The target is a Rap1a immunity protein domain-containing protein from Pseudomonadota.

Target sequence: MLVAITLSSCSVANENFIHVPEGESQRMTAENRSMTTETLLTAYMNTNVEQRRLAEMYVIGVLDSTEGESWCGFKIASPDAIQEQVYIALKKGIKKSPKKRASIVITSHLTELLPCKDTQ

Starting minibinder: MRLRRLEEYENMSEDERAAFVWRAYRASDAIENPDQKAKLRSALLSDDEEDFSYETVVRAAGYIDGYTDDEIDALLAE

Computed backbone of the complex, before any changes:
Amino acid sequence: MLVAITLSSCSVANENFIHVPEGESQRMTAENRSMTTETLLTAYMNTNVEQRRLAEMYVIGVLDSTEGESWCGFKIASPDAIQEQVYIALKKGIKKSPKKRASIVITSHLTELLPCKDTQ
Amino acid sequence: MRLRRLEEYENMSEDERAAFVWRAYRASDAIENPDQKAKLRSALLSDDEEDFSYETVVRAAGYIDGYTDDEIDALLAE
Repeated sequence: MLVAITLSSCSVANENFIHVPEGESQRMTAENRSMTTETLLTAYMNTNVEQRRLAEMYVIGVLDSTEGESWCGFKIASPDAIQEQVYIALKKGIKKSPKKRASIVITSHLTELLPCKDTQ
Repeated sequence: MRLRRLEEYENMSEDERAAFVWRAYRASDAIENPDQKAKLRSALLSDDEEDFSYETVVRAAGYIDGYTDDEIDALLAE
């Protein structure tokens, strides 16, 4: 049983349900270079709104750079539906490989769900 | 968002549950009571299946639809 409320502490990074390195190494910043699935999911569902906004912008970047090439869905799925699928992808991905690059996890999920017609 | 019969919430697939959790978590920004907000968010994000209860689901759906705690409590008492 876990309490999702997190307290500021020396073990803060992210608490409760995921083993995290100590400190703020898991915080999402503009300086992250290889976004892991666990870091992105933690920010995507963070109590801190700024963290959620950063995660959303990362996701938008991934979607915008891959739609039309790896997957095709902007014309047939609403933005909200795509964002729900991103969360589903991250949730499933964290169970398999929390350190895997988030963009790969998201894109792989969307490619399976919403393949482009001329590649399938 | 509308309230549904208990059976519908209990029969959610893993993907449907994840989608509901995502929507409920985002809707919880509108909750004014910080203790209730934290309690709901804790239950929604828990990996413990016992924390994803009918009460949690009804309360989450109620907040999404703008119900007060008194109204949600009344629904749960039925």

Every structure and binding outcome here is a computed prediction, with no measurement behind it.

The first candidate carries A38L/R41V in the binder's third helix. Ala38 has no lasting contact with the target, while Arg41 sits near the like-charged target Arg52. The pair ranks worse than the start, which remains the parent sequence. No reliable pose emerges to explain why, but removing an apparent charge repulsion evidently does not guarantee a gain.

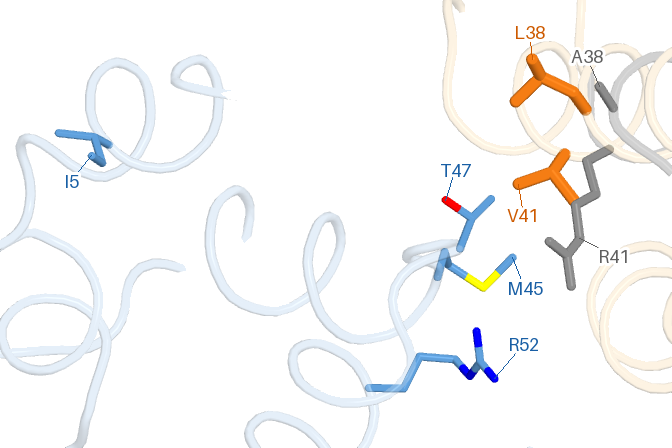
A38L/R41V near target Ile5, Met45, Thr47 and Arg52, with old side chains in gray, new ones in orange and target residues in blue. Only one of the repeated predictions is pictured each time, with dashes for its possible hydrogen bonds; only those that persist from model to model count as bonds in the text.

R26Y/S42W places aromatic rings on the second and third helices, replacing two residues that do not consistently touch the target. Computed binding goes down sharply, and the mutations are dropped. The binder cannot be placed with confidence, so the contacts offer no explanation.

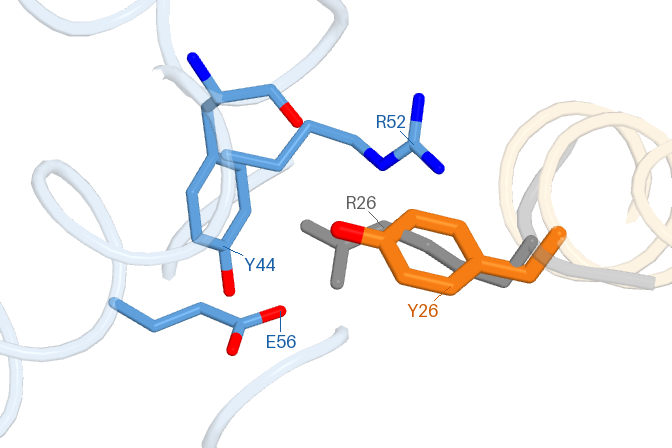
R26Y laid onto the parent's pose, with target Tyr44, Arg52 and Glu56.

W22F changes a second-helix tryptophan nestled among target Tyr44, Met45, Gln83, Glu84 and Tyr87. The result is a large predicted gain, and this candidate becomes the parent sequence. Phe22 touches the same five residues, so the contacts alone do not explain the difference. Its smaller ring may fit the space more comfortably while still covering the nonpolar surface.

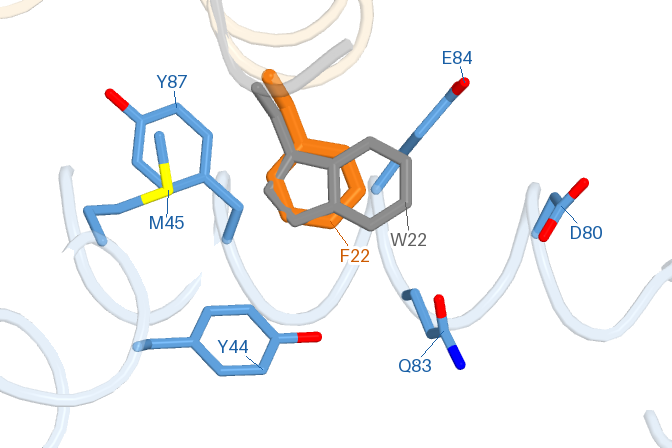
W22F among target Tyr44, Met45, Gln83, Glu84 and Tyr87.

In A19T/R23I, both original residues lie against target Glu84, and Arg23 also forms a salt bridge with it. This candidate ranks far worse and is set aside. Its pose is uncertain. Losing the charge pair is a plausible cause, though threonine could also crowd the site or weaken the helix, as beta-branched residues often do.

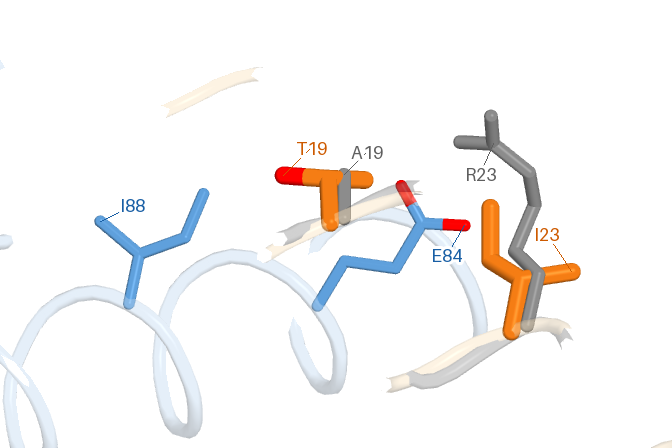
A19T/R23I overlaid on the parent's pose, beside target Glu84 and Ile88.

F22R returns to the ring held between target Tyr44, Met45, Gln83, Glu84 and Tyr87. It underperforms badly in silico, so Phe22 stays. No dependable complex is predicted. Although arginine might pair with target Glu84, burying its charge among aromatic and methionine side chains probably costs more than that would return.

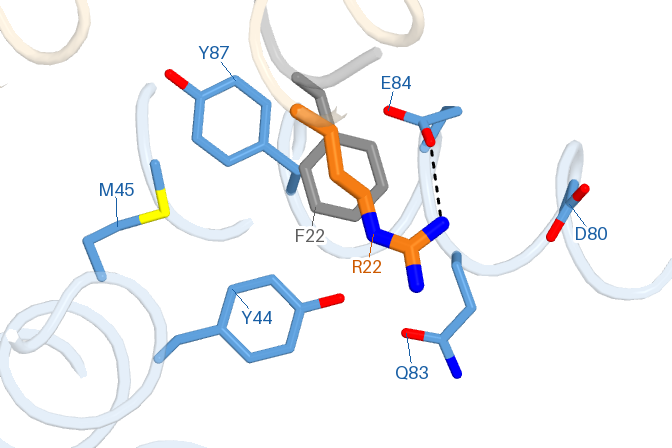
F22R surrounded by target Tyr44, Met45, Asp80, Gln83, Glu84 and Tyr87.

Further along the second helix, D29Y replaces an aspartate that forms a salt bridge with target Arg52. A large predicted loss follows, and the parent keeps Asp29. With no trustworthy pose, the likely reading is that a bulky, neutral ring cannot stand in for a compact negative charge.

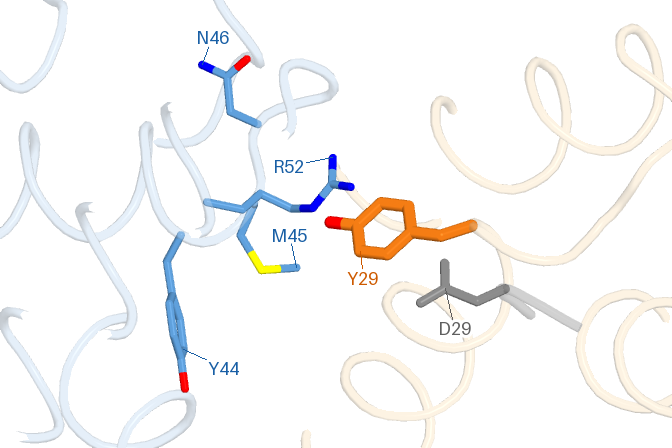
D29Y with target Tyr44, Met45, Asn46 and Arg52.

R41L/L45E alters the binder's Arg41, close to target Arg52, and its Leu45, which grazes target Met45. The candidate ranks far worse and is discarded. Leu41 only brushes target Thr47, and Glu45 finds no regular partner. Glutamate probably suits the nonpolar methionine poorly, but this is also the second losing pair to remove Arg41, so either mutation could be responsible.

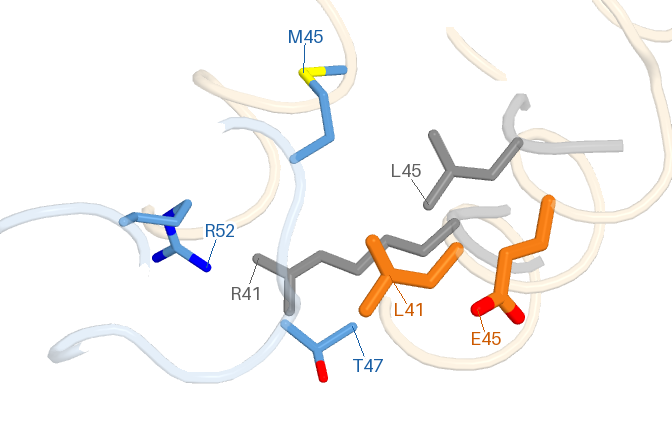
R41L/L45E near target Met45, Thr47 and Arg52.

D15E/L45F enlarges two binder residues: Asp15, which rests on target Ile88 and pairs with Lys92, and Leu45, at the edge of target Met45. Computed binding goes down, leaving the parent unchanged. Glu15 keeps both partners, Phe45 reaches the target's Ile18 and Met45, and binder Tyr25 gains a hydrogen bond to target Arg52. These contacts do not account for the loss, a reminder that a busier interface need not rank better.

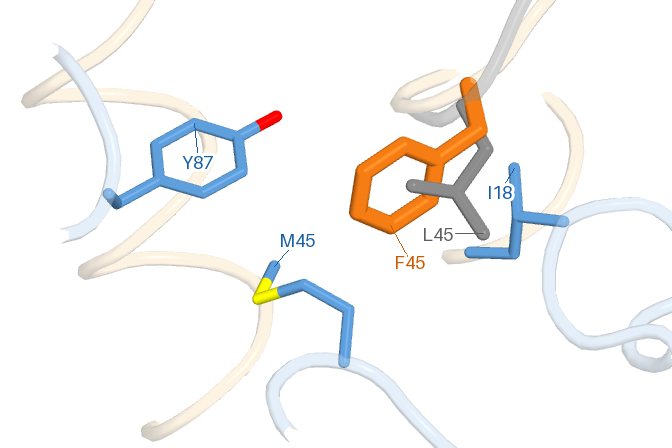
L45F with target Ile18, Met45 and Tyr87, the parent binder laid onto the candidate's pose.

E14L swaps out a second-helix glutamate that forms a salt bridge with target Lys95. The candidate underperforms in silico, and Glu14 is retained. Leu14 makes no persistent contact, which suggests that this position is better served by a charge than by nonpolar surface.

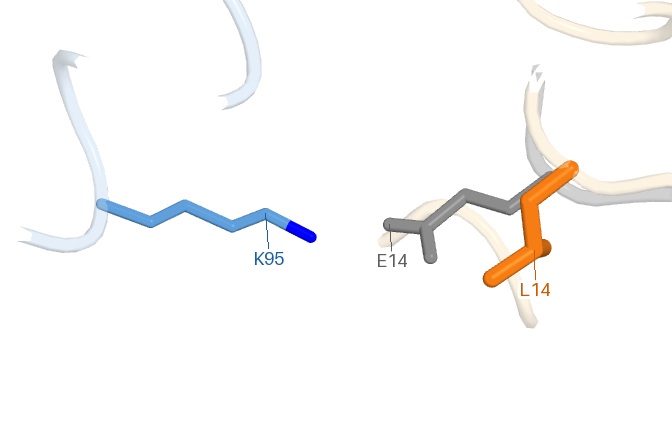
E14L beside target Lys95.

Next comes R2N/Y25F. Binder Arg2 lies in a loop with no regular target contact, whereas Tyr25 leans on target Met45 and Asn46 and hydrogen-bonds to the backbone of both and of Thr47. The pair ranks better and becomes the parent sequence. Asn2 stays out of the interface, while Phe25 lies against target Met45, Asn46 and Arg52. The hydroxyl's hydrogen bonds may not have repaid the cost of shedding water, although the gain cannot be assigned to Y25F alone.

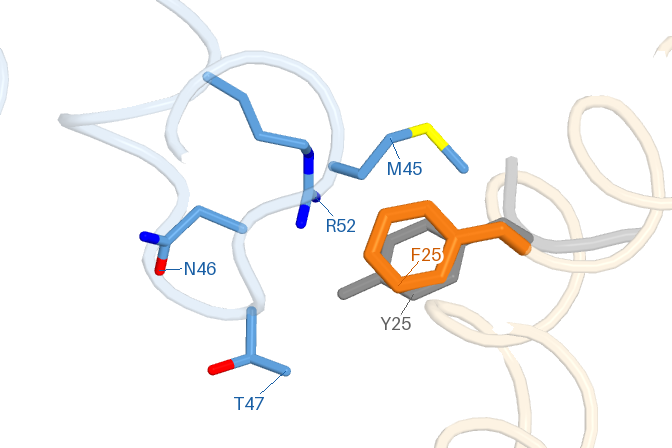
Y25F with target Met45, Asn46, Thr47 and Arg52.

D15E now appears by itself, lengthening the aspartate that meets target Ile88 and Lys92. Computed binding is essentially unchanged, and the parent keeps Asp15. Glu15 touches both residues and preserves the salt bridge, so either acid seems acceptable. This casts suspicion on L45F in the earlier pair, though the parent has changed since then.

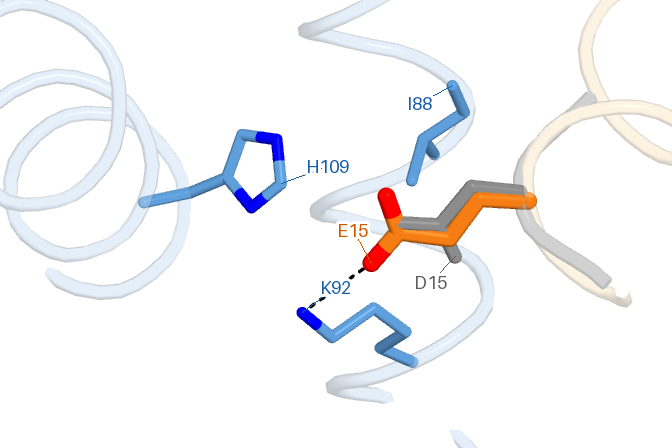
D15E near target Ile88, Lys92 and His109.

A18I/Y54D changes a second-helix alanine touching target Tyr87 and a fourth-helix tyrosine with no stable target contact. It outperforms the parent in silico, and both mutations are carried forward. Ile18 spreads across target Tyr87, Ile88, Lys91 and Lys92, while Asp54 remains unengaged. Lysines have long hydrocarbon stems, so isoleucine plausibly fills a nonpolar patch that alanine left open. A contribution from Y54D cannot be excluded.

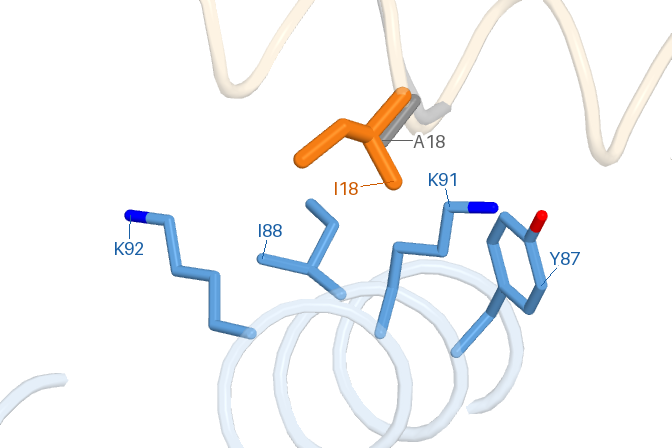
A18I among target Tyr87, Ile88, Lys91 and Lys92.

D15L puts a similarly shaped but uncharged residue in place of the aspartate that contacts target Ile88 and pairs with Lys92. This brings a predicted loss and is not kept. Leu15 only skims those residues, and two other contacts disappear: binder Ile18 with target Lys92, and binder Ala19 with target Glu84. The salt bridge may help seat this whole stretch of helix.

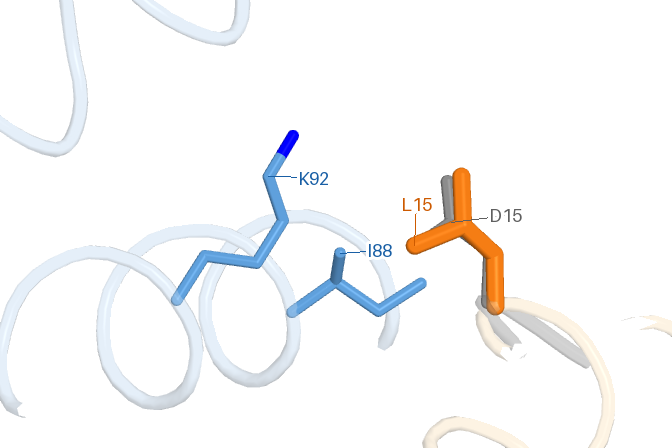
D15L beside target Ile88 and Lys92.

R23E/L45Y reverses the charge of the arginine paired with target Glu84 and enlarges the leucine resting on target Met45. Computed binding falls steeply, so the parent stands. No convincing pose is found. Repulsion between binder Glu23 and target Glu84 is a likely cause, and a ring at binder position 45 may add to the trouble.

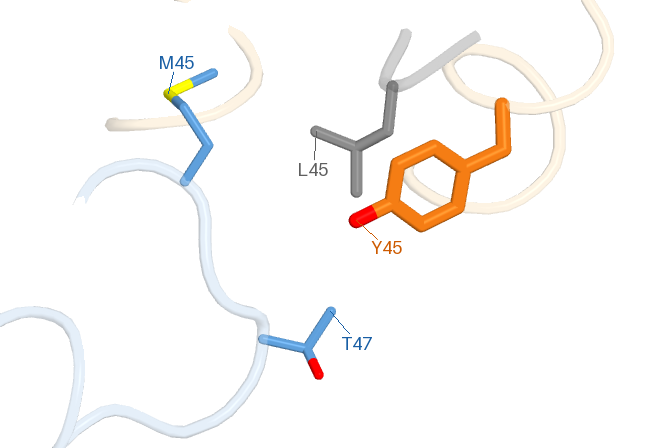
L45Y superimposed on the parent's pose, with target Met45 and Thr47.

E49S changes a binder loop glutamate that has no sustained contact with the target. The candidate ranks about level with the parent and is not adopted. Ser49 is equally unengaged, as would be expected of a position that contributes little to the interface.

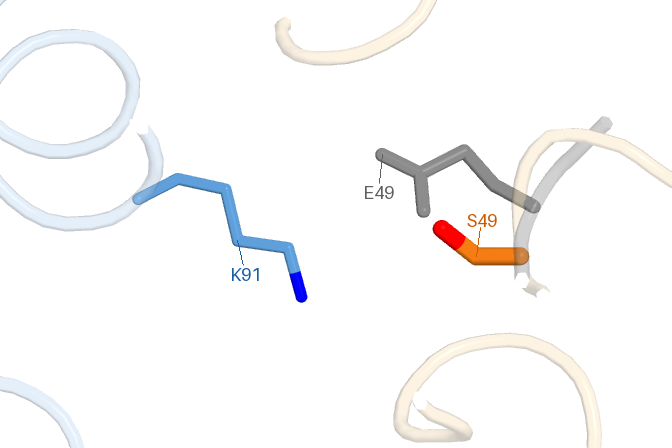
E49S shown with target Lys91.

D15F brings an aromatic ring to the site where aspartate touches target Ile88 and bridges to Lys92. The predicted loss is large, and Asp15 stays. Phe15 lies against both residues but cannot form the salt bridge. Binder Ile18 also loses target Lys92, and binder Phe25 loses target Asn46. Across glutamate, leucine and phenylalanine, the pattern suggests that negative charge matters here and that extra bulk compounds its absence.

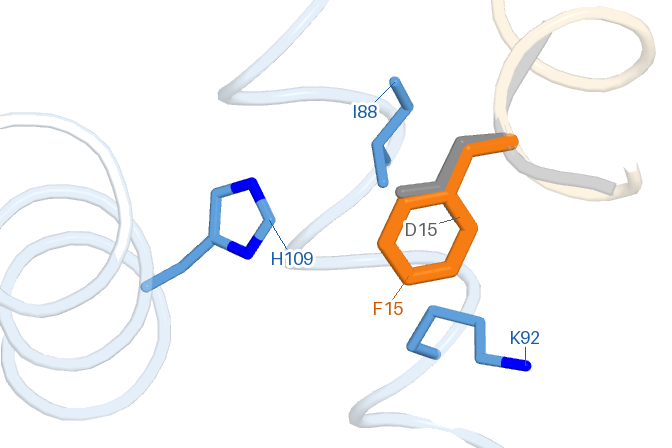
D15F near target Ile88, Lys92 and His109.

R23Y/D29S replaces the binder's salt-bridge partners for target Glu84 and Arg52, respectively. It underperforms by a wide margin in silico and is rejected. The pose is unresolved, and the two effects cannot be separated, but the result agrees with every earlier candidate that removed either charge.

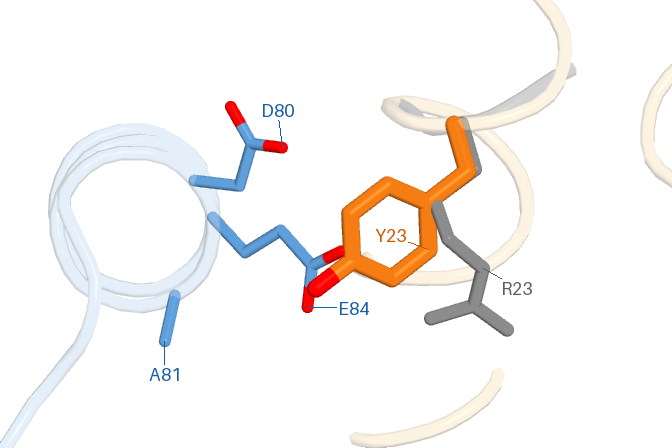
R23Y laid onto the parent's pose, with target Asp80, Ala81 and Glu84.

The best design overall is the parent sequence carrying R2N/A18I/W22F/Y25F/Y54D. It ranks far better than the start and has a confidently predicted interface.

Final sequence: MNLRRLEEYENMSEDERIAFVFRAFRASDAIENPDQKAKLRSALLSDDEEDFSDETVVRAAGYIDGYTDDEIDALLAE

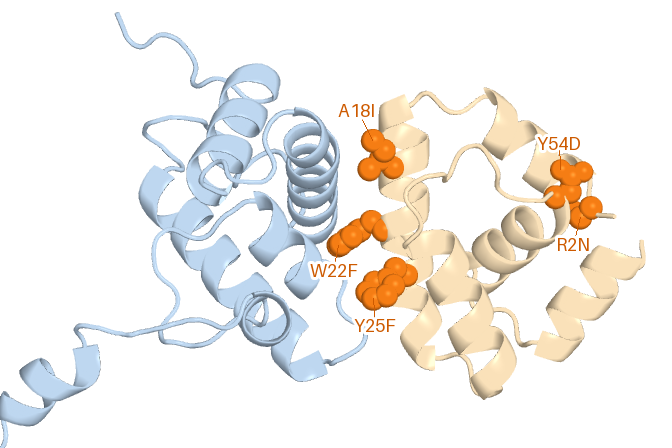
The final complex, with the target in pale blue, the binder in pale orange and side chains that differ from the start as orange spheres.

The predictions favor a binder whose second helix presents a closely fitted nonpolar face. Phenylalanine at position 22, preferred over tryptophan and arginine, sits among target Tyr44, Met45, Gln83, Glu84 and Tyr87. Binder Ile18 and Val21 cover target Tyr87, binder Ala19 meets target Glu84, and binder Phe25 lies along target Met45, Asn46, Thr47 and Arg52. Support for Ile18 and Phe25 is less direct than for Phe22, because each arrived with a second mutation.

Around that face, the predictions favor complementary charges: an acid at position 15 for target Lys92, arginine at 23 for target Glu84, and aspartate at 29 for target Arg52. The final model also pairs binder Arg26 with target Glu56 and binder Asp47 with target Lys91. Glutamate is preferred to leucine at position 14, although its salt bridge is not among the final contacts. On the third helix, Arg41 and Leu45 appear best left alone, with the caveat that both were changed only in pairs. The changes to avoid are putting a charge into the aromatic site at position 22 and trading the surrounding salt bridges for nonpolar or aromatic bulk.